Scientist: Let's open on the starting design and how it sits. What are the two chains?

Colleague: The target is a YhcH/YjgK/YiaL family protein from an unclassified member of the Bdellovibrionales, possibly one domain of it. The binder is an 84-residue helical minibinder. Both structures and binding outcomes here come from computation; none of them has been measured in a laboratory.

Target sequence: MIYDLQKNWSVYFDSPLWKEIGRFVSSLSADVEEGEHEIGRSGVIGRVSSNQTRSRSGAKPEAHNQFIDIQIVLTGEEIILCQPREFCRTSDPYVSERDVEFFYPDAGIPGVELRLVPGAFAIFYPQDAHTPLLMPRNQAELVKKIVIKVPVGAAI

Starting design: NAVAAARQAKAFRFFFLDQMYDEQQRQGVSPEQTRRDAAFVLRALEELQRARAAGNGGRLTREQRQEIAREVRRRMREFRRRQR

The predicted pose of the binder on its target:
Amino acid sequence: MIYDLQKNWSVYFDSPLWKEIGRFVSSLSADVEEGEHEIGRSGVIGRVSSNQTRSRSGAKPEAHNQFIDIQIVLTGEEIILCQPREFCRTSDPYVSERDVEFFYPDAGIPGVELRLVPGAFAIFYPQDAHTPLLMPRNQAELVKKIVIKVPVGAAI
Amino acid sequence: NAVAAARQAKAFRFFFLDQMYDEQQRQGVSPEQTRRDAAFVLRALEELQRARAAGNGGRLTREQRQEIAREVRRRMREFRRRQR
Repeated sequence: MIYDLQKNWSVYFDSPLWKEIGRFVSSLSADVEEGEHEIGRSGVIGRVSSNQTRSRSGAKPEAHNQFIDIQIVLTGEEIILCQPREFCRTSDPYVSERDVEFFYPDAGIPGVELRLVPGAFAIFYPQDAHTPLLMPRNQAELVKKIVIKVPVGAAI
Repeated sequence: NAVAAARQAKAFRFFFLDQMYDEQQRQGVSPEQTRRDAAFVLRALEELQRARAAGNGGRLTREQRQEIAREVRRRMREFRRRQR
């Protein structure tokens, strides 16, 4: 898991693919069109959407096997919980057609709370169980965000 | 190339299916009906992606993906009506 400011992108990434993603990220603005955006010619796609933040109560952690998630807030804010996948108990077994596994929420499992704000980024690898779209202020608020899916094989 | 096209097609299907599951959960659709809809949608997505990609090195343009999404939603409405 990585959490940092977008201006620090080059600290983590030096390959041509990740540099190309970084250039795309640096070009994003709050008024970017919702929907799917292809990043370069690599087959990497990001989806821009607006969502209401949700209560932590009953929110399930999720993890992916085939893609690395890059999550970036364009307007608004959200909390994302991140816990080692290995410590989580599976509630919904992995489904390859969706590339997702869900886990029981458990505050007793050690982890981190990430506050996503414009100018930051988070990256979740297959070993990272994450619970996105949580309320930062105990009130449902609209967040505009992009999720970019990077194939695991391409990340090496 | 073919690897990039396959990656694009898969990511598009995952984004589409995630949106469908969220919408159906909000609408109170039963888990059993959601699974049937998902199976129908996956087959329709794969068919339309294959048909549209033949002339473009296996890749789909943004316009083609939007058109596929509209057609899949149209077919899903018809699919649900025929089940009643």

Scientist: Which parts of the binder meet the target?

Colleague: Mostly helix 1. In the modelled complex, its F15 lies over target I45, G46, R47, V147 and K149, while A11 and K10 reach target F67. Further along, F14, D18 and Y21 gather around target R98. Helix 3 adds charge pairing: binder R62 and R65 form salt bridges with target E33 and E36. Helix 2 contributes little beyond L42, which sits against target E97.

Scientist: Start with F16L, in helix 1. F16 has no steady contact with the target. How would you characterise the impact of this substitution on the bound state?

Colleague: The bound state is predicted to be essentially unaltered, so F16 stays. L16 makes no steady contact either. Swapping one apolar side chain for another away from the interface probably matters little, though small contact shifts appear at K10, F15 and L42.

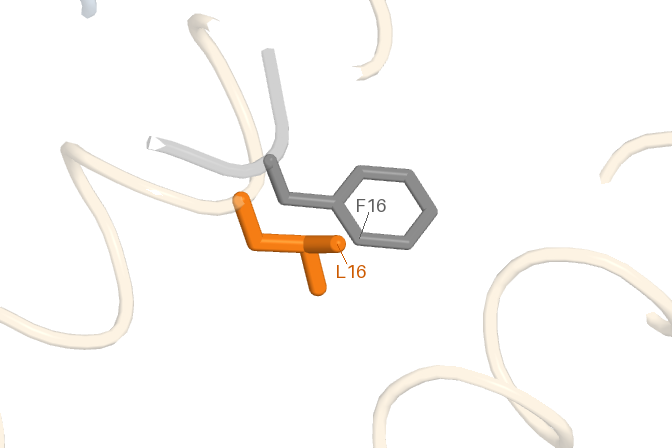
Close-up of F16L, with the old side chain in gray and the new one in orange; no target residue is close enough to be drawn in blue. Only one of the repeated predictions is pictured each time, with dashes for its possible hydrogen bonds; the discussion ignores those that don't recur across predictions.

Scientist: Next is Y21L, also in helix 1, where Y21 rests against target R98. Up, down, or flat: binding after Y21L?

Colleague: Down, plainly, in the prediction. The working design keeps Y21. L21 still touches R98, but it is smaller and has no aromatic ring to set against the arginine, which may weaken that contact. F15 also loses its contact with target V147.

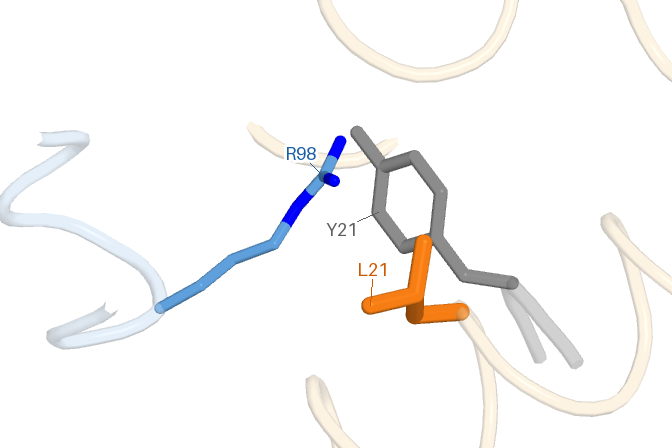
Close-up of Y21L beside target R98.

Scientist: Now a triple, A4L/F15Y/R62N. A4 touches target S42, F15 covers the I45–R47 and V147–K149 stretch, and R62 pairs with target E33 and hydrogen-bonds to the backbone of E36. Does this variant leave the target bound more firmly than the working design does?

Colleague: No, far less firmly, by prediction, and all three substitutions are dropped. The model finds no placement it can trust, so there are no new contacts to interpret. N62 cannot form the salt bridge that R62 made, and Y15 puts a hydroxyl on a largely apolar contact. Either could contribute, but the variant doesn't separate them.

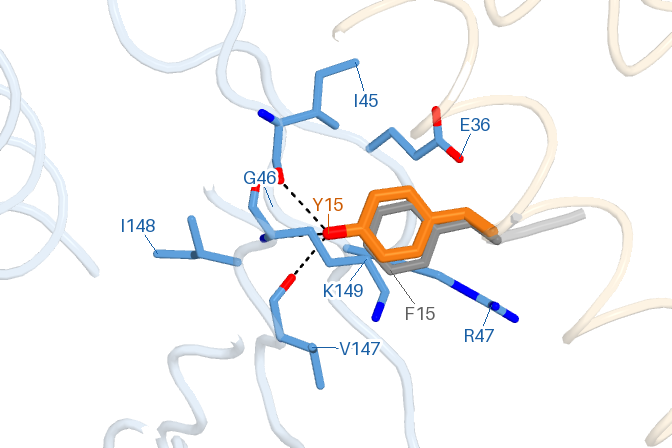
Close-up of F15Y, from the A4L/F15Y/R62N variant, near target I45, G46, R47, V147 and K149.

Scientist: Another triple in helix 1: A11V/F14P/L17M. A11 touches target I45 and F67, F14 spans Q66, F67, E97, R98 and D99, and L17 only grazes E97. In the computational model, does it tighten or loosen the complex with the target?

Colleague: It loosens the predicted complex severely, and the working design is unchanged. Again no reliable placement emerges. Proline is poorly tolerated inside helices, so F14P is a natural suspect, but with three substitutions made together the blame can't be assigned.

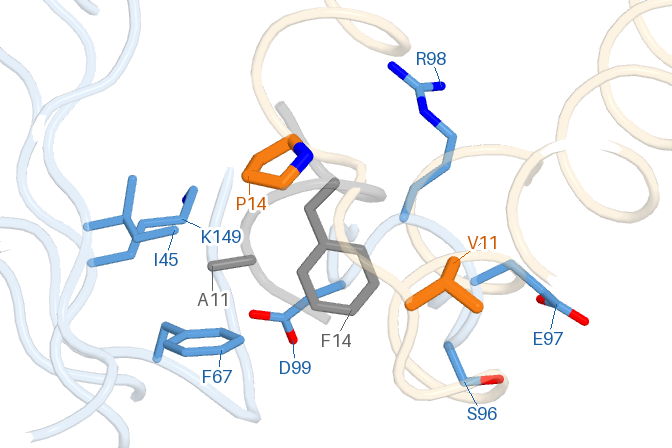
Close-up of F14P and A11V, laid onto the earlier design's pose, near target I45, F67, E97, R98 and D99.

Scientist: Then K10V/F15D/R62Y. K10 hydrogen-bonds to target Q66 and touches F67; F15 and R62 have the roles you described. Should this variant bind the target worse than the working design?

Colleague: Yes, far worse, according to the prediction, so none of the three is kept. The model can't place it with confidence. The changes remove two positive charges and put a negative one where an apolar ring sat. Any of these might hurt, and the result doesn't say which dominates.

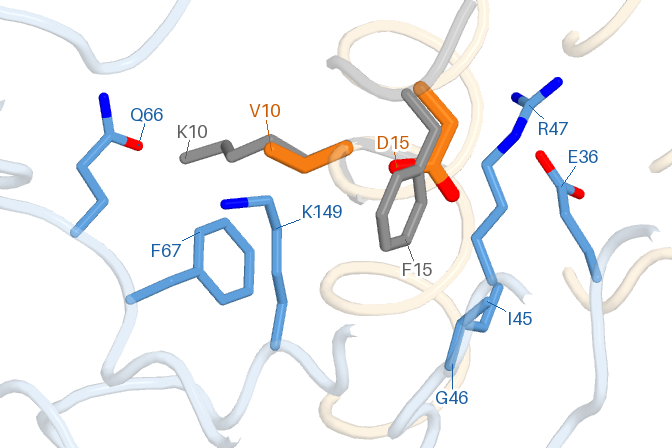
Close-up of F15D and K10V, laid onto the earlier design's pose, near target I45, G46, R47, Q66, F67 and K149.

Scientist: F15E tests that position alone. F15 lies against target I45, G46, R47, V147 and K149, and its backbone hydrogen-bonds to R47. How would you characterise the impact on the bound state?

Colleague: The bound state is predicted to be strongly destabilised, and F15 stays. No dependable pose remains. Target R47 and K149 might seem to invite an acid, but glutamate also brings charge to a surface lined by I45 and V147, which probably costs more than it returns.

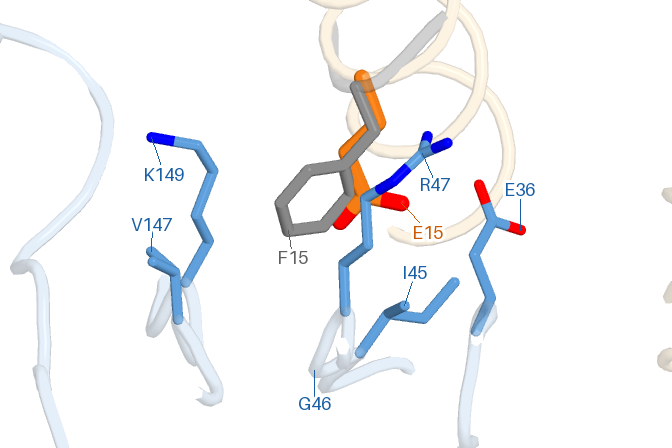
Close-up of F15E, laid onto the earlier design's pose, near target I45, G46, R47, V147 and K149.

Scientist: Near the start of helix 1, R7 touches target P151 and A154. Up, down, or flat: binding after R7H?

Colleague: Up, and by a large predicted margin. R7H joins the working design. H7 keeps the contact with P151 but loses A154, so the contact list doesn't explain the gain. Histidine is smaller than arginine and aromatic, which may suit a neighbour like proline, but that is only a guess.

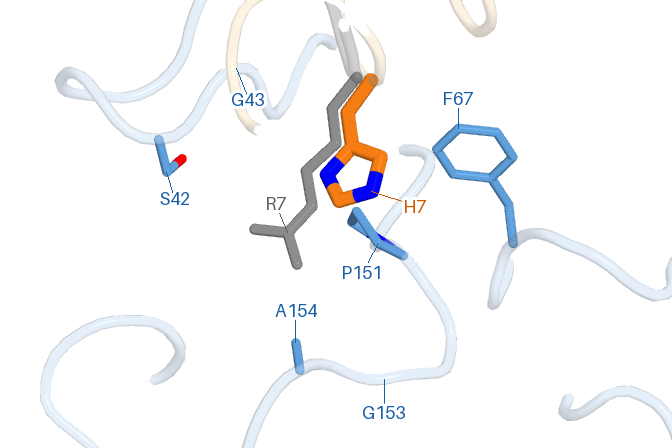
Close-up of R7H near target P151, A154 and F67.

Scientist: With H7 in place, Y21L comes round again. Y21 still sits against target R98. Does the substitution leave the target bound more firmly than the working design does?

Colleague: No, far less firmly in the prediction, so Y21 is kept. L21 now only skims R98, and the nearby salt bridge from binder D18 to R98 disappears. The smaller, non-aromatic side chain seems a poor substitute here, as it did in the earlier background.

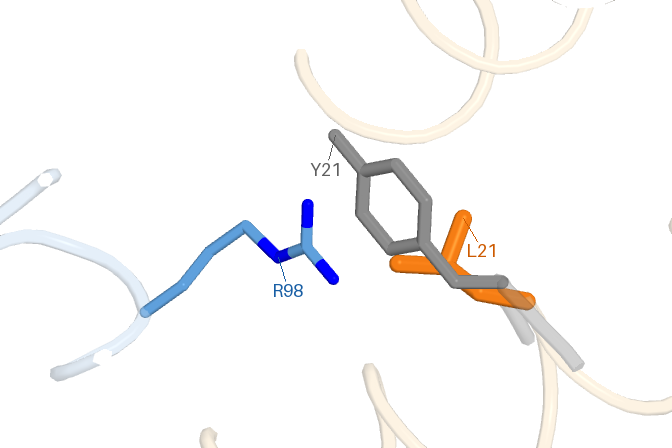
Close-up of Y21L, in the design carrying H7, beside target R98.

Scientist: In helix 3, R65 forms a salt bridge with target E36. In the computational model, does R65E tighten or loosen the complex?

Colleague: Neither; the modelled complex is about as strong as before, and R65 remains. E65 makes no steady contact. Losing a salt bridge and placing an acid near target acids would be expected to hurt, so the contacts don't account for this result.

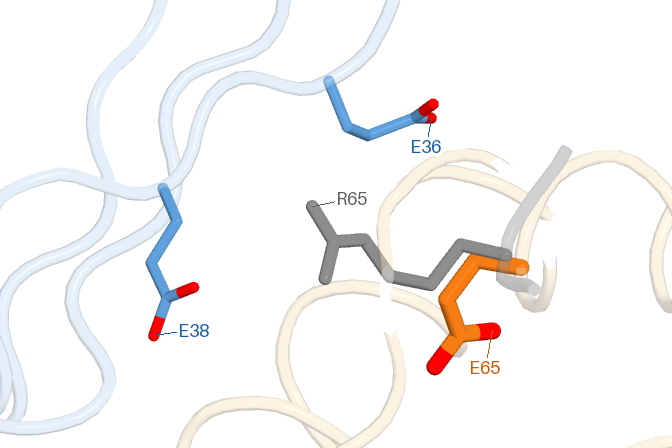
Close-up of R65E near target E36 and E38.

Scientist: F12, in helix 1, lies against target E36. Should the F12M variant bind the target worse than the working design?

Colleague: No, it should bind better, by a plain predicted step, and F12M is carried forward. Yet M12 has only slight contact with E36, and A11 loses its contact with I45. The contacts don't show where the gain comes from. One possibility is that an apolar ring gained little beside a charged glutamate.

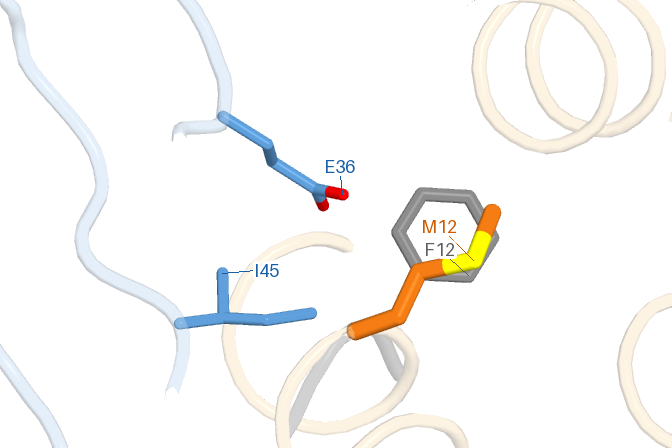
Close-up of F12M near target E36 and I45.

Scientist: Helix 2 has E46, which makes no steady contact with the target. How would you characterise the impact of E46R on the bound state?

Colleague: The predicted bound state is about the same, so E46 stays for now. R46 comes near target E97 but makes only marginal contact. The charges are opposite, but so slight an approach probably adds little.

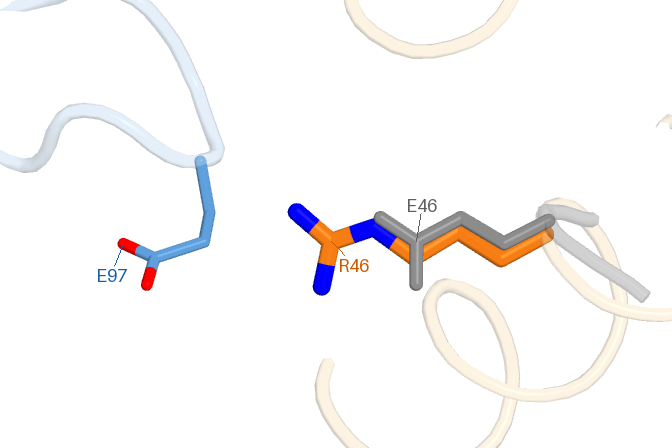
Close-up of E46R near target E97.

Scientist: Now K10 on its own. It hydrogen-bonds to target Q66 and touches F67. Up, down, or flat: binding after K10Q?

Colleague: Down, by a large margin in the prediction; K10 is retained. Q10 keeps the same listed contacts, both the hydrogen bond and the touch on F67, so they can't explain the drop. What is lost is the positive charge, which may matter in a way the contacts don't capture.

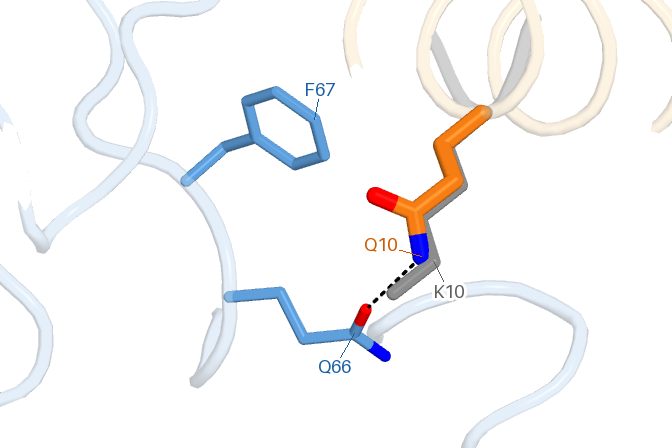
Close-up of K10Q near target Q66 and F67.

Scientist: The same substitution returns with two others, K10Q/V41A/Q66R. Binder V41 and binder Q66 make no steady target contact, and K10 is as before. Does this leave the target bound more firmly than the working design does?

Colleague: No, less firmly, the model predicts, and nothing is carried forward. Q10 repeats its earlier contacts, while binder R66 gains a salt bridge with target E33. The drop is smaller than for K10Q alone, so V41A, Q66R or both may offset part of it. The new charge pair is a plausible contributor, not a proven one.

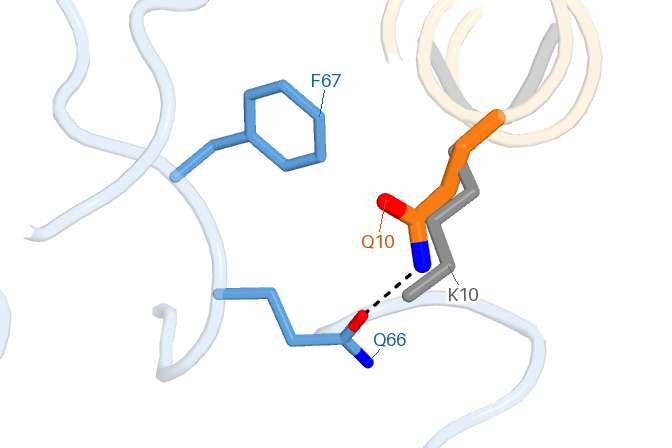
Close-up of K10Q, from the K10Q/V41A/Q66R variant, near target Q66 and F67.

Scientist: Next, F14I/E46R/R59F. F14 touches target Q66, F67, E97, R98 and D99. E46 has no steady contact, and R59, in a loop, pairs with target E38 and meets R41. In the computational model, does this tighten or loosen the complex?

Colleague: It tightens the predicted complex, plainly, and all three substitutions enter the working design. I14 touches F67, R98, D99 and K149, F59 moves to target G43, and K10 gains hydrogen bonds to S96. E46R alone made little difference in this same background, so the gain probably involves F14I, R59F or the combination. A less bulky apolar side chain at position 14 may give K10 more room, but nothing isolates that.

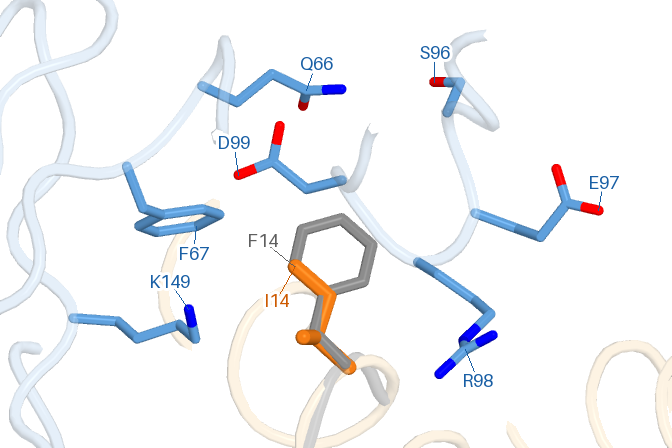
Close-up of F14I, from the F14I/E46R/R59F variant, near target F67, S96, R98, D99 and K149.

Scientist: Back to F15, still against target I45, G46, R47, V147 and K149. Should the F15H variant bind the target worse than the working design?

Colleague: Yes, worse than the working design, by prediction, so F15 stays. H15 keeps most of the contacts and adds a hydrogen bond to the backbone of I45, but loses V147. Histidine is aromatic but more polar than phenylalanine, which probably suits this partly apolar patch less well.

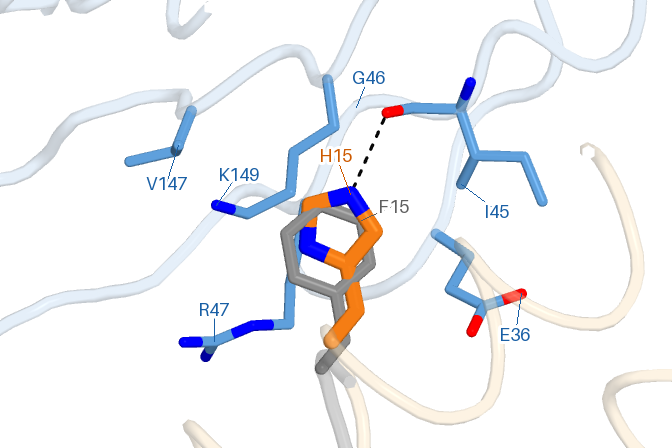
Close-up of F15H near target I45, G46, R47, V147 and K149.

Scientist: And K10L? K10 now hydrogen-bonds to target Q66 and S96 and rests against F67. How would you characterise the impact on the bound state?

Colleague: The bound state is predicted to be greatly destabilised, and K10 is kept. The model gives no pose worth trusting. Leucine could still meet F67, but its side chain can neither hydrogen-bond nor carry charge, a likely reason for the loss.

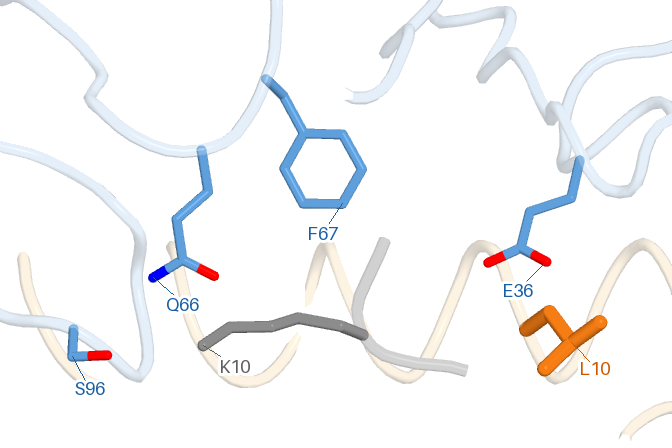
Close-up of K10L, laid onto the earlier design's pose, near target Q66, F67 and S96.

Scientist: So which design stands as the overall best?

Colleague: The one carrying R7H, F12M and F14I/E46R/R59F. It is predicted to bind far better than the starting design, and its modelled interface is confident.

Final design: NAVAAAHQAKAMRIFFLDQMYDEQQRQGVSPEQTRRDAAFVLRALRELQRARAAGNGGFLTREQRQEIAREVRRRMREFRRRQR

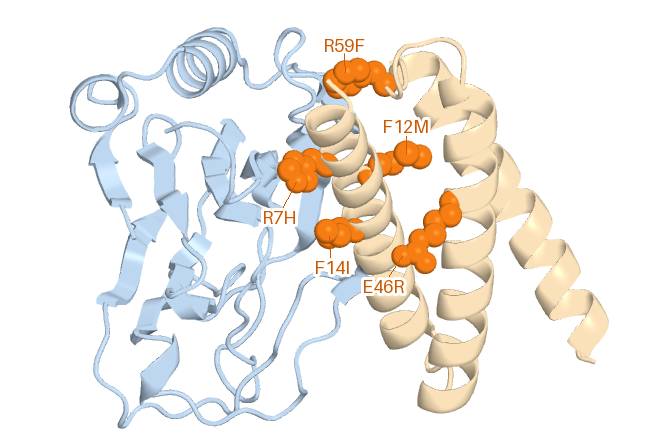
The whole final complex, with the target in pale blue, the binder in pale orange, and the side chains that differ from the start as orange spheres.

Scientist: What does this target want from a binder?

Colleague: The predictions favor a helix with an apolar, aromatic residue at 15, set over target I45, R47, V147 and K149. Phenylalanine outdoes glutamate and histidine there, and the variants containing tyrosine or aspartate also fail, though in company. Position 10 wants lysine, near target Q66, S96 and F67: glutamine and leucine each cost a great deal, even though glutamine keeps the listed contacts. Position 21 wants tyrosine against target R98, since leucine loses ground in both backgrounds.

Histidine at 7 and methionine at 12 are favored, for reasons the contacts leave unclear. Isoleucine at 14 and phenylalanine at 59 come as a pair with R46, so their separate worth is unknown. R62 faces target E33 and E36, where positive charge makes sense, but it is never tested alone. Positions 16 and 46 tolerate the single changes tried, and so does 65, despite its salt bridge.

What to avoid, then, is acid at 15, loss of the lysine at 10, and trimming the tyrosine at 21. Proline within helix 1 is a sensible thing to avoid too, though its one trial had other changes alongside. And a longer contact list is no guarantee: two of the predicted gains come with fewer listed contacts.